The target is 50S ribosomal protein L29 from Desulforamulus: MSLTSEELREAMFRTRLEVFELMYQLRITTDPLERKSIKIRIKTLQRLHYWQIRQLQHLEEQECPLNK

Our starting binder is an antibody Fv: VH: QVQLKESGPGLVAPSQSLSITCTVSGFPLKYYFLHWVRQPPGKGLEWLGVIISPERTYYNSALMSRVSISKDNSKSQVFLKMKSLQTDDTAMYYCARDDLMTYNFRFTFEYWGQGTSVTVSS VL: QAVVTQESALTTSPGETVTLTCRSSTGAITTDDYANWVQEKPDHLFTGLIGGTSDRLPGVPARFSGSLIGDKAALTITGAQTEDEAIYFCALSSYPNAVFGGGTKLTVL

Predicted complex (target, then binder):
């Protein structure tokens, strides 16, 4: 089952929001193991975000056909 | 189409508070970060802060004791409040939206309102 | 607190390539820093051009590109148009804050 454009925008916002919060936590976190865990999560969300951008671009092309 | 429009008081007396409303249309406010930026006459831009969710804001550290940003997603409005205004707070005040389509998680300042003029004078 | 420095003014001609630069007082701008470019046209008409140092925002003409050149961020206009006459601001995002430069007035003669 594929996402609608609105569902995808909501997911992208949540991803972006989580990364912003993790970046803030990383700035104030000193424990090396916790810092490593935060960095791994950020990279995972970064890969998800790249995928979400490509999916949204695809959906928007379908919503605006060349004939119009 | 994406539109942002600021509405504020125009003239404010020194030591009083400022309230400006940014009303947006053409996009669902709840999915976007919104900034406030000001430009004093003949000067450059000064970032005031950003709201990323109803519970999370970040402010210019030089001003954070005087600045509060909030939003009402159901009304498509973002609010700027500043207290203890002085004459050097005279500026054009702008709201600006970030883009979801960037490959980074930093600010983009994609779309701006036309701004609202605020003059602090007796 | 960082100070962001830009050329105060530059002049170019239609069809020429021009590069605007942006420097931070705190050191080299790297991939850990994110530079944004914003265009101001007359009557306070602001539009974002570049985010994340090199990502052209939707609807921005292809002649605009962002990059790092040495220790500075750069905005390059390849084949300048007369409508590109504007003031260009660099913004550096030093999380969670943003700092704007003083702006570069570009004249296209």
């Amino acid at each position: 089952m594929s996402l609608t454009s609105e569902e995808l925008r909501e997911a992208m916002f949540r991803t972006r929001l989580e990364v912003f919060e993790l970046m803030y936590q990383l700035r104030i976190t000193t424990d090396p193991l916790e810092r490593k865990s935060i960095k791994i999560r950020i990279k995972t969300l970064q890969r998800l975000h790249y995928w979400q951008i490509r999916q949204l671009q695809h959906l928007e092309e379908q919503e605006c056909p060349l004939n119009k | 189409q994406v539109q942002l429009k600021e509405s504020g008081p125009g003239l404010v007396a020194p030591s009083q508070s400022l309230s400006i409303t940014c009303t947006v249309s053409g996009f669902p406010l709840k999915y976007y970060f919104l900034h406030w930026v000001r430009q004093p006459p003949g000067k450059g831009l000064e970032w005031l802060g950003v709201i990323i969710s109803p519970e999370r804001t970040y402010y210019n550290s030089a001003l954070m004791s005087r600045v509060s940003i909030s939003k009402d997603n159901s009304k498509s409005q973002v609010f700027l409040k500043m207290k203890s205004l002085q004459t050097d707070d005279t500026a054009m005040y702008y709201c600006a939206r970030d883009d979801l389509m960037t490959y980074n998680f930093r600010f983009t300042f994609e779309y701006w309102g036309q701004g609202t003029s605020v003059t602090v004078s007796s | 607190q960082a100070v962001v420095t830009q050329e105060s003014a530059l002049t170019t001609s239609p069809g020429e390539t021009v590069t605007l630069t942006c420097r931070s007082s705190t050191g080299a701008i790297t991939t850990d820093d994110y530079a944004n470019w914003v265009q101001e046209k007359p009557d306070h008409l602001f539009t974002g051009l570049i985010g994340g140092t090199s990502d052209r925002l939707p609807g921005v003409p292809a002649r605009f590109s962002g990059s790092l050149i040495g220790d500075k961020a750069a905005l390059t206009i390849t084949g300048a148009q007369t409508e590109d006459e504007a003031i260009y601001f660099c913004a550096l995002s030093s999380y969670p804050n943003a700092v704007f430069g003083g702006g570069t007035k570009l004249t296209v003669l």

The site is helical. The target offers a hydrophobic stretch of F13, L17, F20, M23 and Y24, mixed with charges such as R16, E21 and R27, while H49, Y50 and I53 meet the third heavy-chain loop.

Binder residues are labelled heavy or light, and all others belong to the target; numbering is sequential along each chain. Every structure and outcome here is a computed prediction, and none comes from an assay. We compare each mutant with the reference, the best design so far.

## Mutant 1

We begin with heavy R106K and light Y95Q. The arginine touches M23 and makes a backbone hydrogen bond to R16. The tyrosine lies against F20, M23 and Y24, with hydrogen bonds to F20 and R27.

Following these changes, predicted binding is about as strong as before, so the reference stays. The lysine only grazes R16, and the glutamine keeps just the backbone bond to R27. Heavy Y58 now reaches F20 and heavy F105 reaches M23, perhaps compensating.

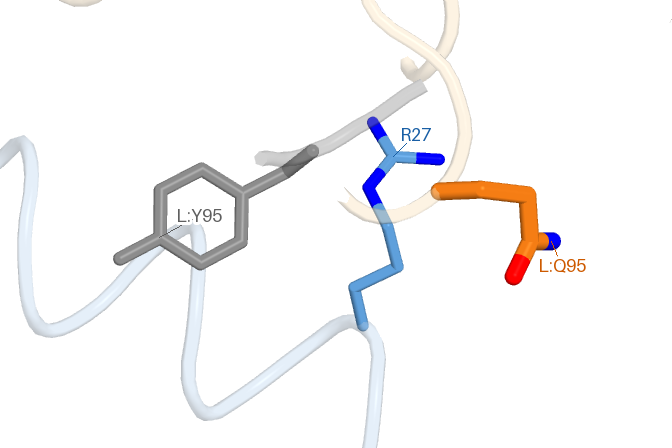
Light Y95Q near target R27, with the old side chain gray, the new one orange and the target blue. These views use one predicted model apiece and draw its polar contacts as dashes; the description keeps to bonds found in a majority of the models.

## Mutant 2

Next come heavy K30I and R56K. The lysine hardly meets F13, while the arginine rests on E21 and forms a salt bridge with it.

This mutant may well bind about as tightly as the reference, the prediction says, and we leave it aside. The isoleucine stays peripheral and the new lysine preserves the bridge, so the chemistry seems little altered.

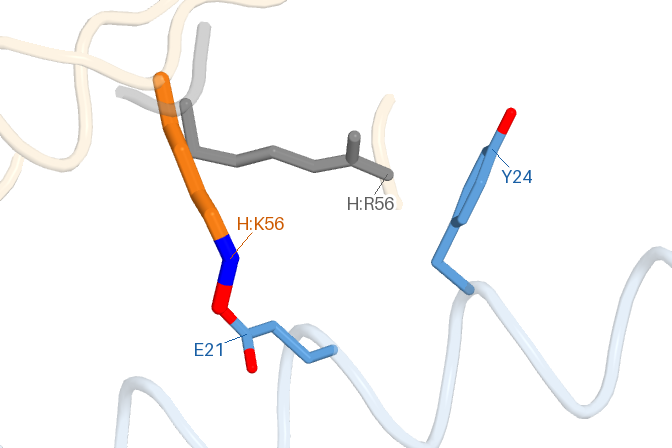
Heavy R56K with target E21 and Y24.

## Mutant 3

Now take heavy F105Y and light P96Q. The phenylalanine sits among R16, V19, Q46 and H49; the proline just brushes R27.

Relative to the reference, computed binding is essentially unchanged, and neither change is kept. The tyrosine adds M23 and a hydrogen bond to H49, and the glutamine meets Y24. But light Y95 loses its packing on F20 and its bond to R27, so gains and losses may cancel.

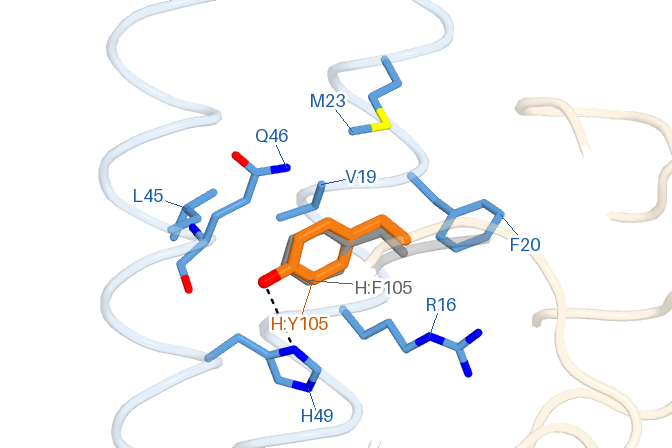
Heavy F105Y among target R16, V19, F20, M23, L45, Q46 and H49.

## Mutant 4

Here we have heavy M101R and T102N. The methionine lies against L56 and Q57, and the threonine makes a backbone hydrogen bond to H49.

With this pair, the binder is predicted to bind more strongly, and it becomes the reference. The arginine touches I53 and forms a salt bridge with E60. The asparagine makes little contact, but heavy L100 now bonds to H49 through the backbone. The new charge pair is a plausible cause, though the changes are never separated.

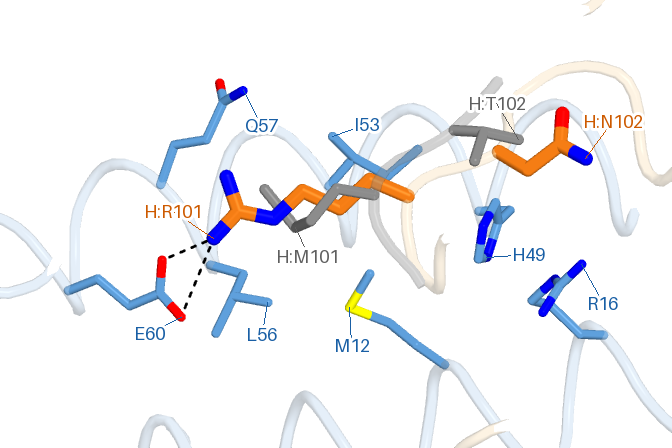
Heavy M101R and T102N with target M12, R16, H49, I53, L56, Q57 and E60.

## Mutant 5

Consider heavy R56N and light Y95R. The arginine pairs with E21; the tyrosine covers F20, M23, Y24 and R27 and bonds to the F20 backbone.

This mutant is expected to bind less tightly than the reference, so we drop it. The asparagine still hydrogen-bonds to E21, but the new arginine scarcely reaches M23 and R27. A positive charge probably suits this largely hydrophobic patch poorly, especially beside R27.

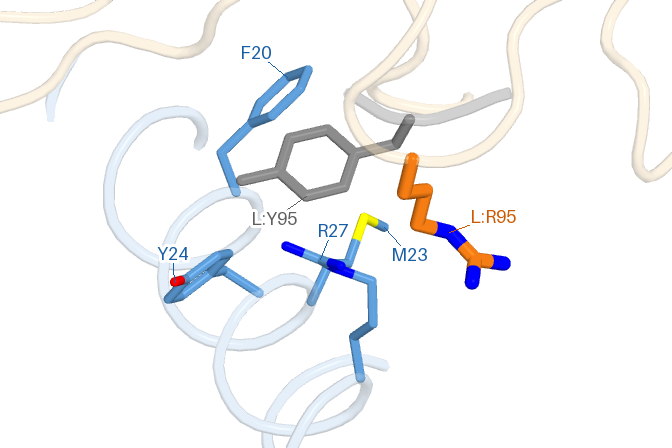
Light Y95R with target F20, M23, Y24 and R27.

## Mutant 6

Heavy R56K returns, alongside heavy D98Y. Both original residues form salt bridges, the arginine with E21 and the aspartate with R16.

Against the reference, predicted binding deteriorates, and the pair is discarded. The lysine keeps its bridge, but the tyrosine hardly engages R16. Heavy R101 also loses E60, and heavy L100 leaves R9 and M12 for R16. Since R56K was tolerated earlier, I suspect the missing aspartate, which may anchor this loop.

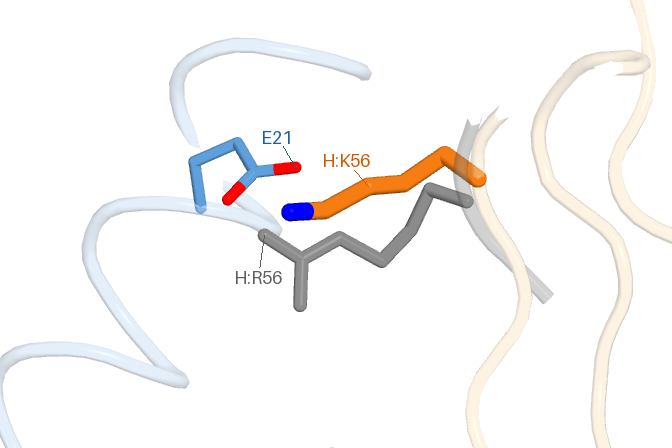
Heavy R56K beside target E21.

## Mutant 7

We turn to heavy F105H and light Y95V. The phenylalanine contacts T15, R16, V19, Q46 and H49, and the tyrosine spans the patch from F20 to R27.

After these changes, modelled binding is about as strong as before, and the reference stands. The histidine trades T15 for M23 and hydrogen-bonds to H49. The valine still covers F20, M23 and Y24. Apparently another ring can serve at heavy 105, and a smaller hydrophobe at light 95.

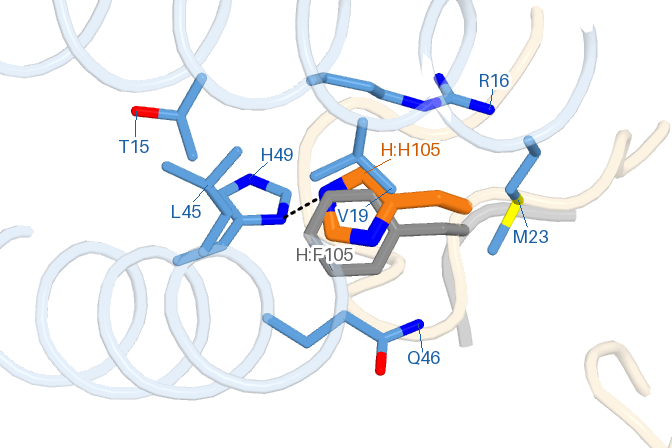
Heavy F105H among target T15, R16, V19, M23, L45, Q46 and H49.

## Mutant 8

The changes here are heavy I52L and Y103T. The isoleucine touches L17, and the tyrosine rests on Y50.

This mutant is predicted to bind more tightly, and we adopt it as the reference. The leucine reaches both L17 and F20, while the threonine only skims H49 and I53. Elsewhere, heavy F33 gains L17, heavy Y58 gains Y24 and heavy R101 gains L56. A closer hydrophobic fit is the likely reason, though either change could produce it.

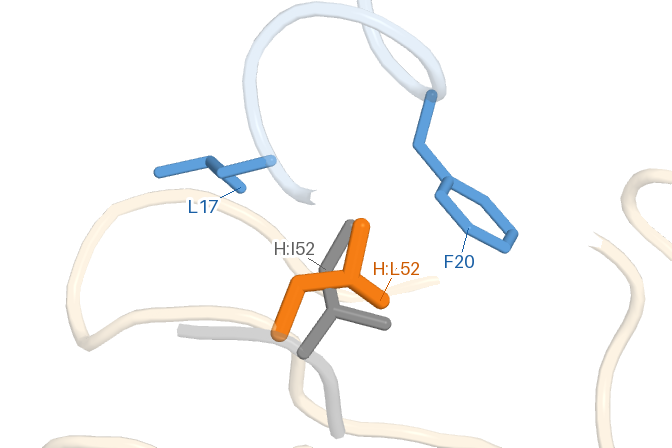
Heavy I52L with target L17 and F20.

## Mutant 9

Now for heavy S53T and R56D. The serine lies at the fringe of F13 and L17; the arginine lies against E21.

Compared with the reference, computed binding worsens, so we keep neither. The threonine does settle on F13 and L17, but the aspartate leaves E21, heavy Y58 loses Y24, and heavy F105 loses F20. An acid is probably unwelcome near the target's glutamate.

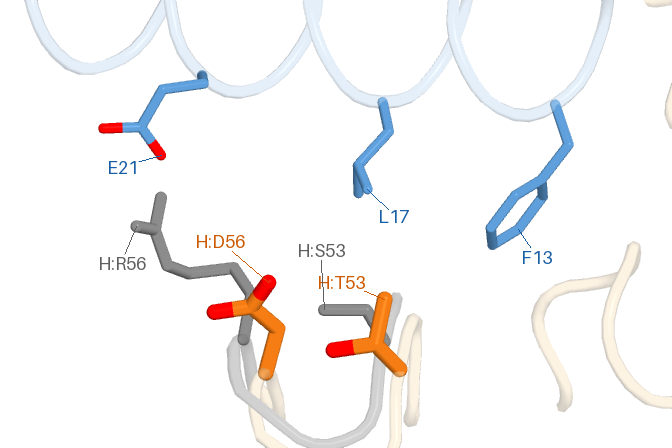
Heavy S53T and R56D with target F13, L17 and E21.

## Mutant 10

This mutant carries heavy Y32F and F33L. The tyrosine has little contact with F13, whereas the phenylalanine spreads across F13, R16, L17 and F20.

Following these changes, predicted binding is far weaker, and the reference is retained. Position 32 remains marginal. The leucine no longer reaches L17, and heavy F105 loses F20 and M23. The broad ring at 33 may help seat the interface, although we cannot exclude a role for the lost hydroxyl at 32.

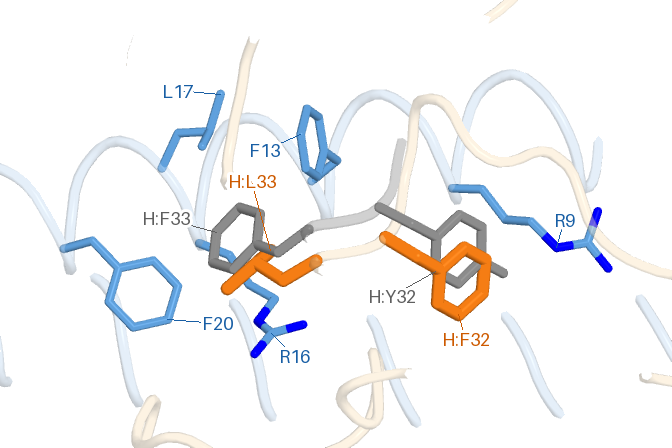
Heavy F33L and Y32F with target R9, F13, R16, L17 and F20.

## Mutant 11

Take heavy Y31H with light D33N. The tyrosine contacts E6, R9, E10 and F13 and hydrogen-bonds to E6. The aspartate has no lasting target contact.

This mutant is expected to bind more tightly, making it our reference. The histidine keeps R9, E10 and F13 and bonds to E10 instead, while the asparagine stays off the target. A compact polar ring may suit this charged edge, but the contacts do not clearly explain the gain.

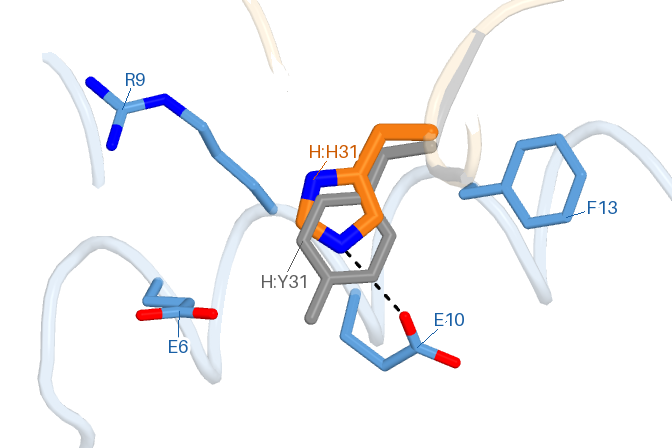
Heavy Y31H with target E6, R9, E10 and F13.

## Mutant 12

Heavy K30F now accompanies light Y95R. In this reference the lysine forms a salt bridge with E6; the tyrosine covers F20, M23 and Y24 and bonds to F20 and R27.

Relative to the reference, modelled binding deteriorates sharply, and the mutant is dropped. The phenylalanine touches E10 but cannot replace the bridge, the arginine retains only M23, and heavy H31 loses F13. Both mutants with light R95 fare worse, which points to that charge, though the lost bridge may contribute.

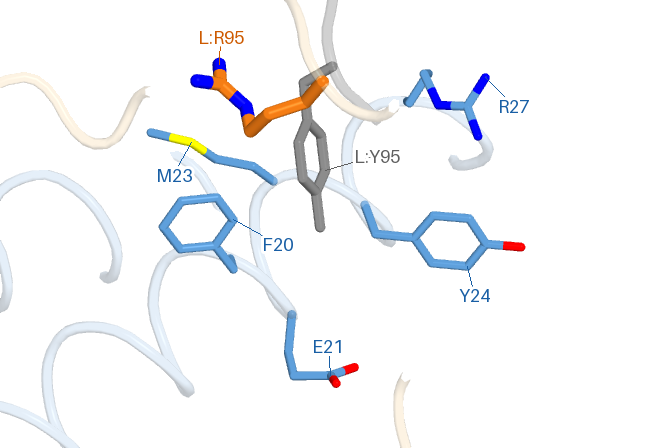
Light Y95R with target F20, E21, M23, Y24 and R27.

## Mutant 13

Next we combine heavy P28A and R56N. The proline makes no stable target contact, and the arginine leans on E21 and forms a salt bridge with it.

With these changes, the binder is predicted to bind more strongly, so both carry forward. The alanine just grazes E6, and the asparagine hydrogen-bonds to E21. Those contacts hardly account for a gain; removing proline might let the loop relax. The result also suggests that light Y95R was the liability in mutant 5.

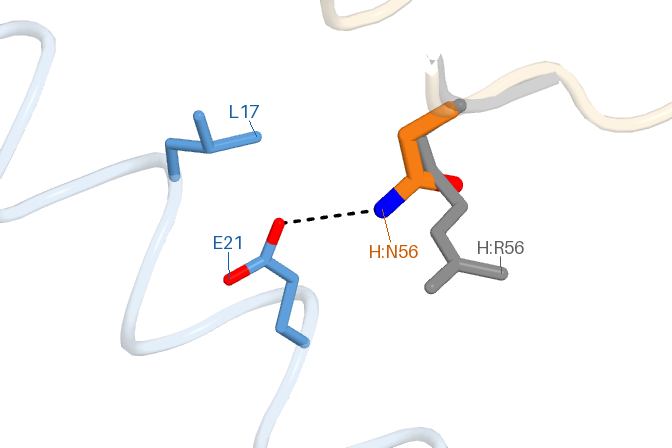
Heavy R56N with target L17 and E21.

## Mutant 14

Here are heavy T103V and light Y95S. The threonine now rests on Y50, and the tyrosine holds its usual patch from F20 to R27.

This mutant is computed to bind less tightly than the reference, and we set it aside. The valine shifts to I53; the serine keeps only the backbone bond to R27. Serine may be too small here, but glutamine lost the same contacts without an overall penalty, so the valine could share responsibility.

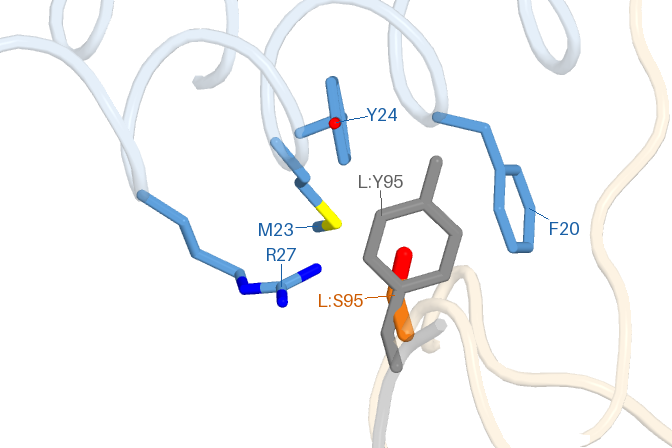
Light Y95S with target F20, M23, Y24 and R27.

## Mutant 15

Consider heavy F33M and N56E. The phenylalanine covers F13, R16, L17 and F20, while the asparagine bonds to E21.

Against the reference, predicted binding declines, and neither change stays. The methionine keeps only F13 and F20, and the glutamate puts a negative charge beside E21. Heavy S53 also loses L17, and heavy T103 loses Y50. Thinner packing and repulsion probably both matter.

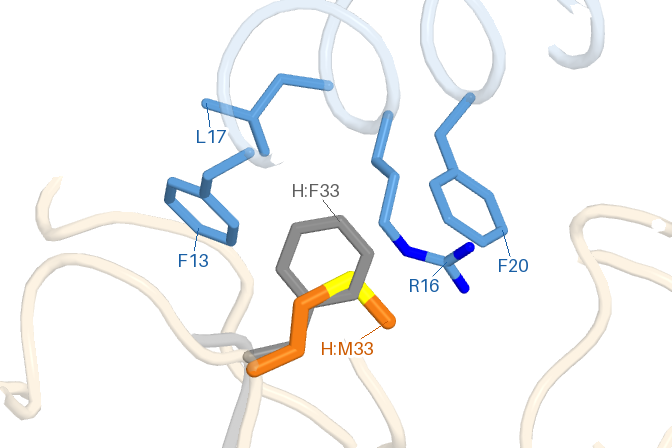
Heavy F33M with target F13, R16, L17 and F20.

## Mutant 16

Now we have heavy Y32M and R106E. The tyrosine only brushes R9 and F13, and the arginine is similarly loose against R16, F20 and M23.

Following these changes, modelled binding is weaker, so the reference remains. The methionine skims F13, and the glutamate skims R16 and F20. Such faint contacts leave the loss unexplained.

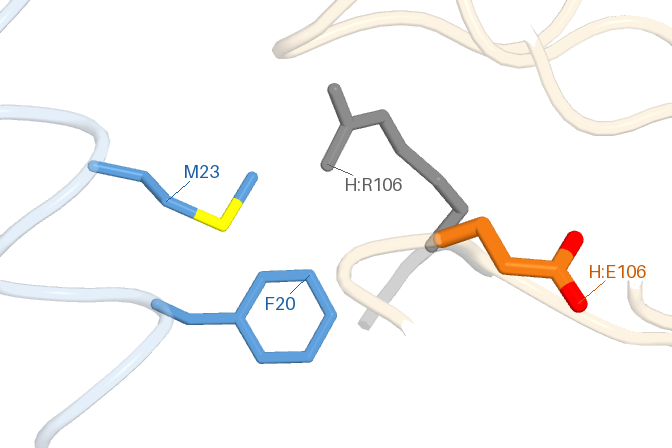
Heavy R106E near target F20 and M23.

## What the target wants

The best design overall is mutant 13: VH: QVQLKESGPGLVAPSQSLSITCTVSGFALKHYFLHWVRQPPGKGLEWLGVILSPENTYYNSALMSRVSISKDNSKSQVFLKMKSLQTDDTAMYYCARDDLRNTNFRFTFEYWGQGTSVTVSS VL: QAVVTQESALTTSPGETVTLTCRSSTGAITTDNYANWVQEKPDHLFTGLIGGTSDRLPGVPARFSGSLIGDKAALTITGAQTEDEAIYFCALSSYPNAVFGGGTKLTVL

It carries heavy P28A, Y31H, I52L, R56N, M101R, T102N and Y103T, plus light D33N. It is predicted to bind far better than the start, with a confidently modelled interface.

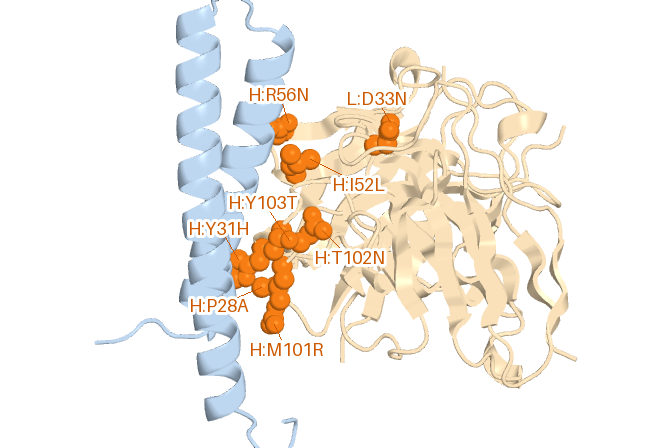
The final complex, with the target pale blue, the binder pale orange and the changed side chains as orange spheres.

Because the changes come in pairs, individual preferences remain inferences. The predictions favor hydrophobic cover around target F20: an aromatic ring at heavy 33, leucine at heavy 52, phenylalanine at heavy 107 and a ring at heavy 105, where tyrosine and histidine also appear tolerated. At light 95 they favor keeping tyrosine, with valine or glutamine as possible alternatives.

Around that core, they favor matched polar partners: heavy D98 for R16, heavy R101 for E60, heavy H31 for E10, and a hydrogen-bond donor such as heavy N56 for E21. They disfavor acids at heavy 56, arginine or serine at light 95, and giving up either the ring at heavy 33 or the negative charge at heavy 98.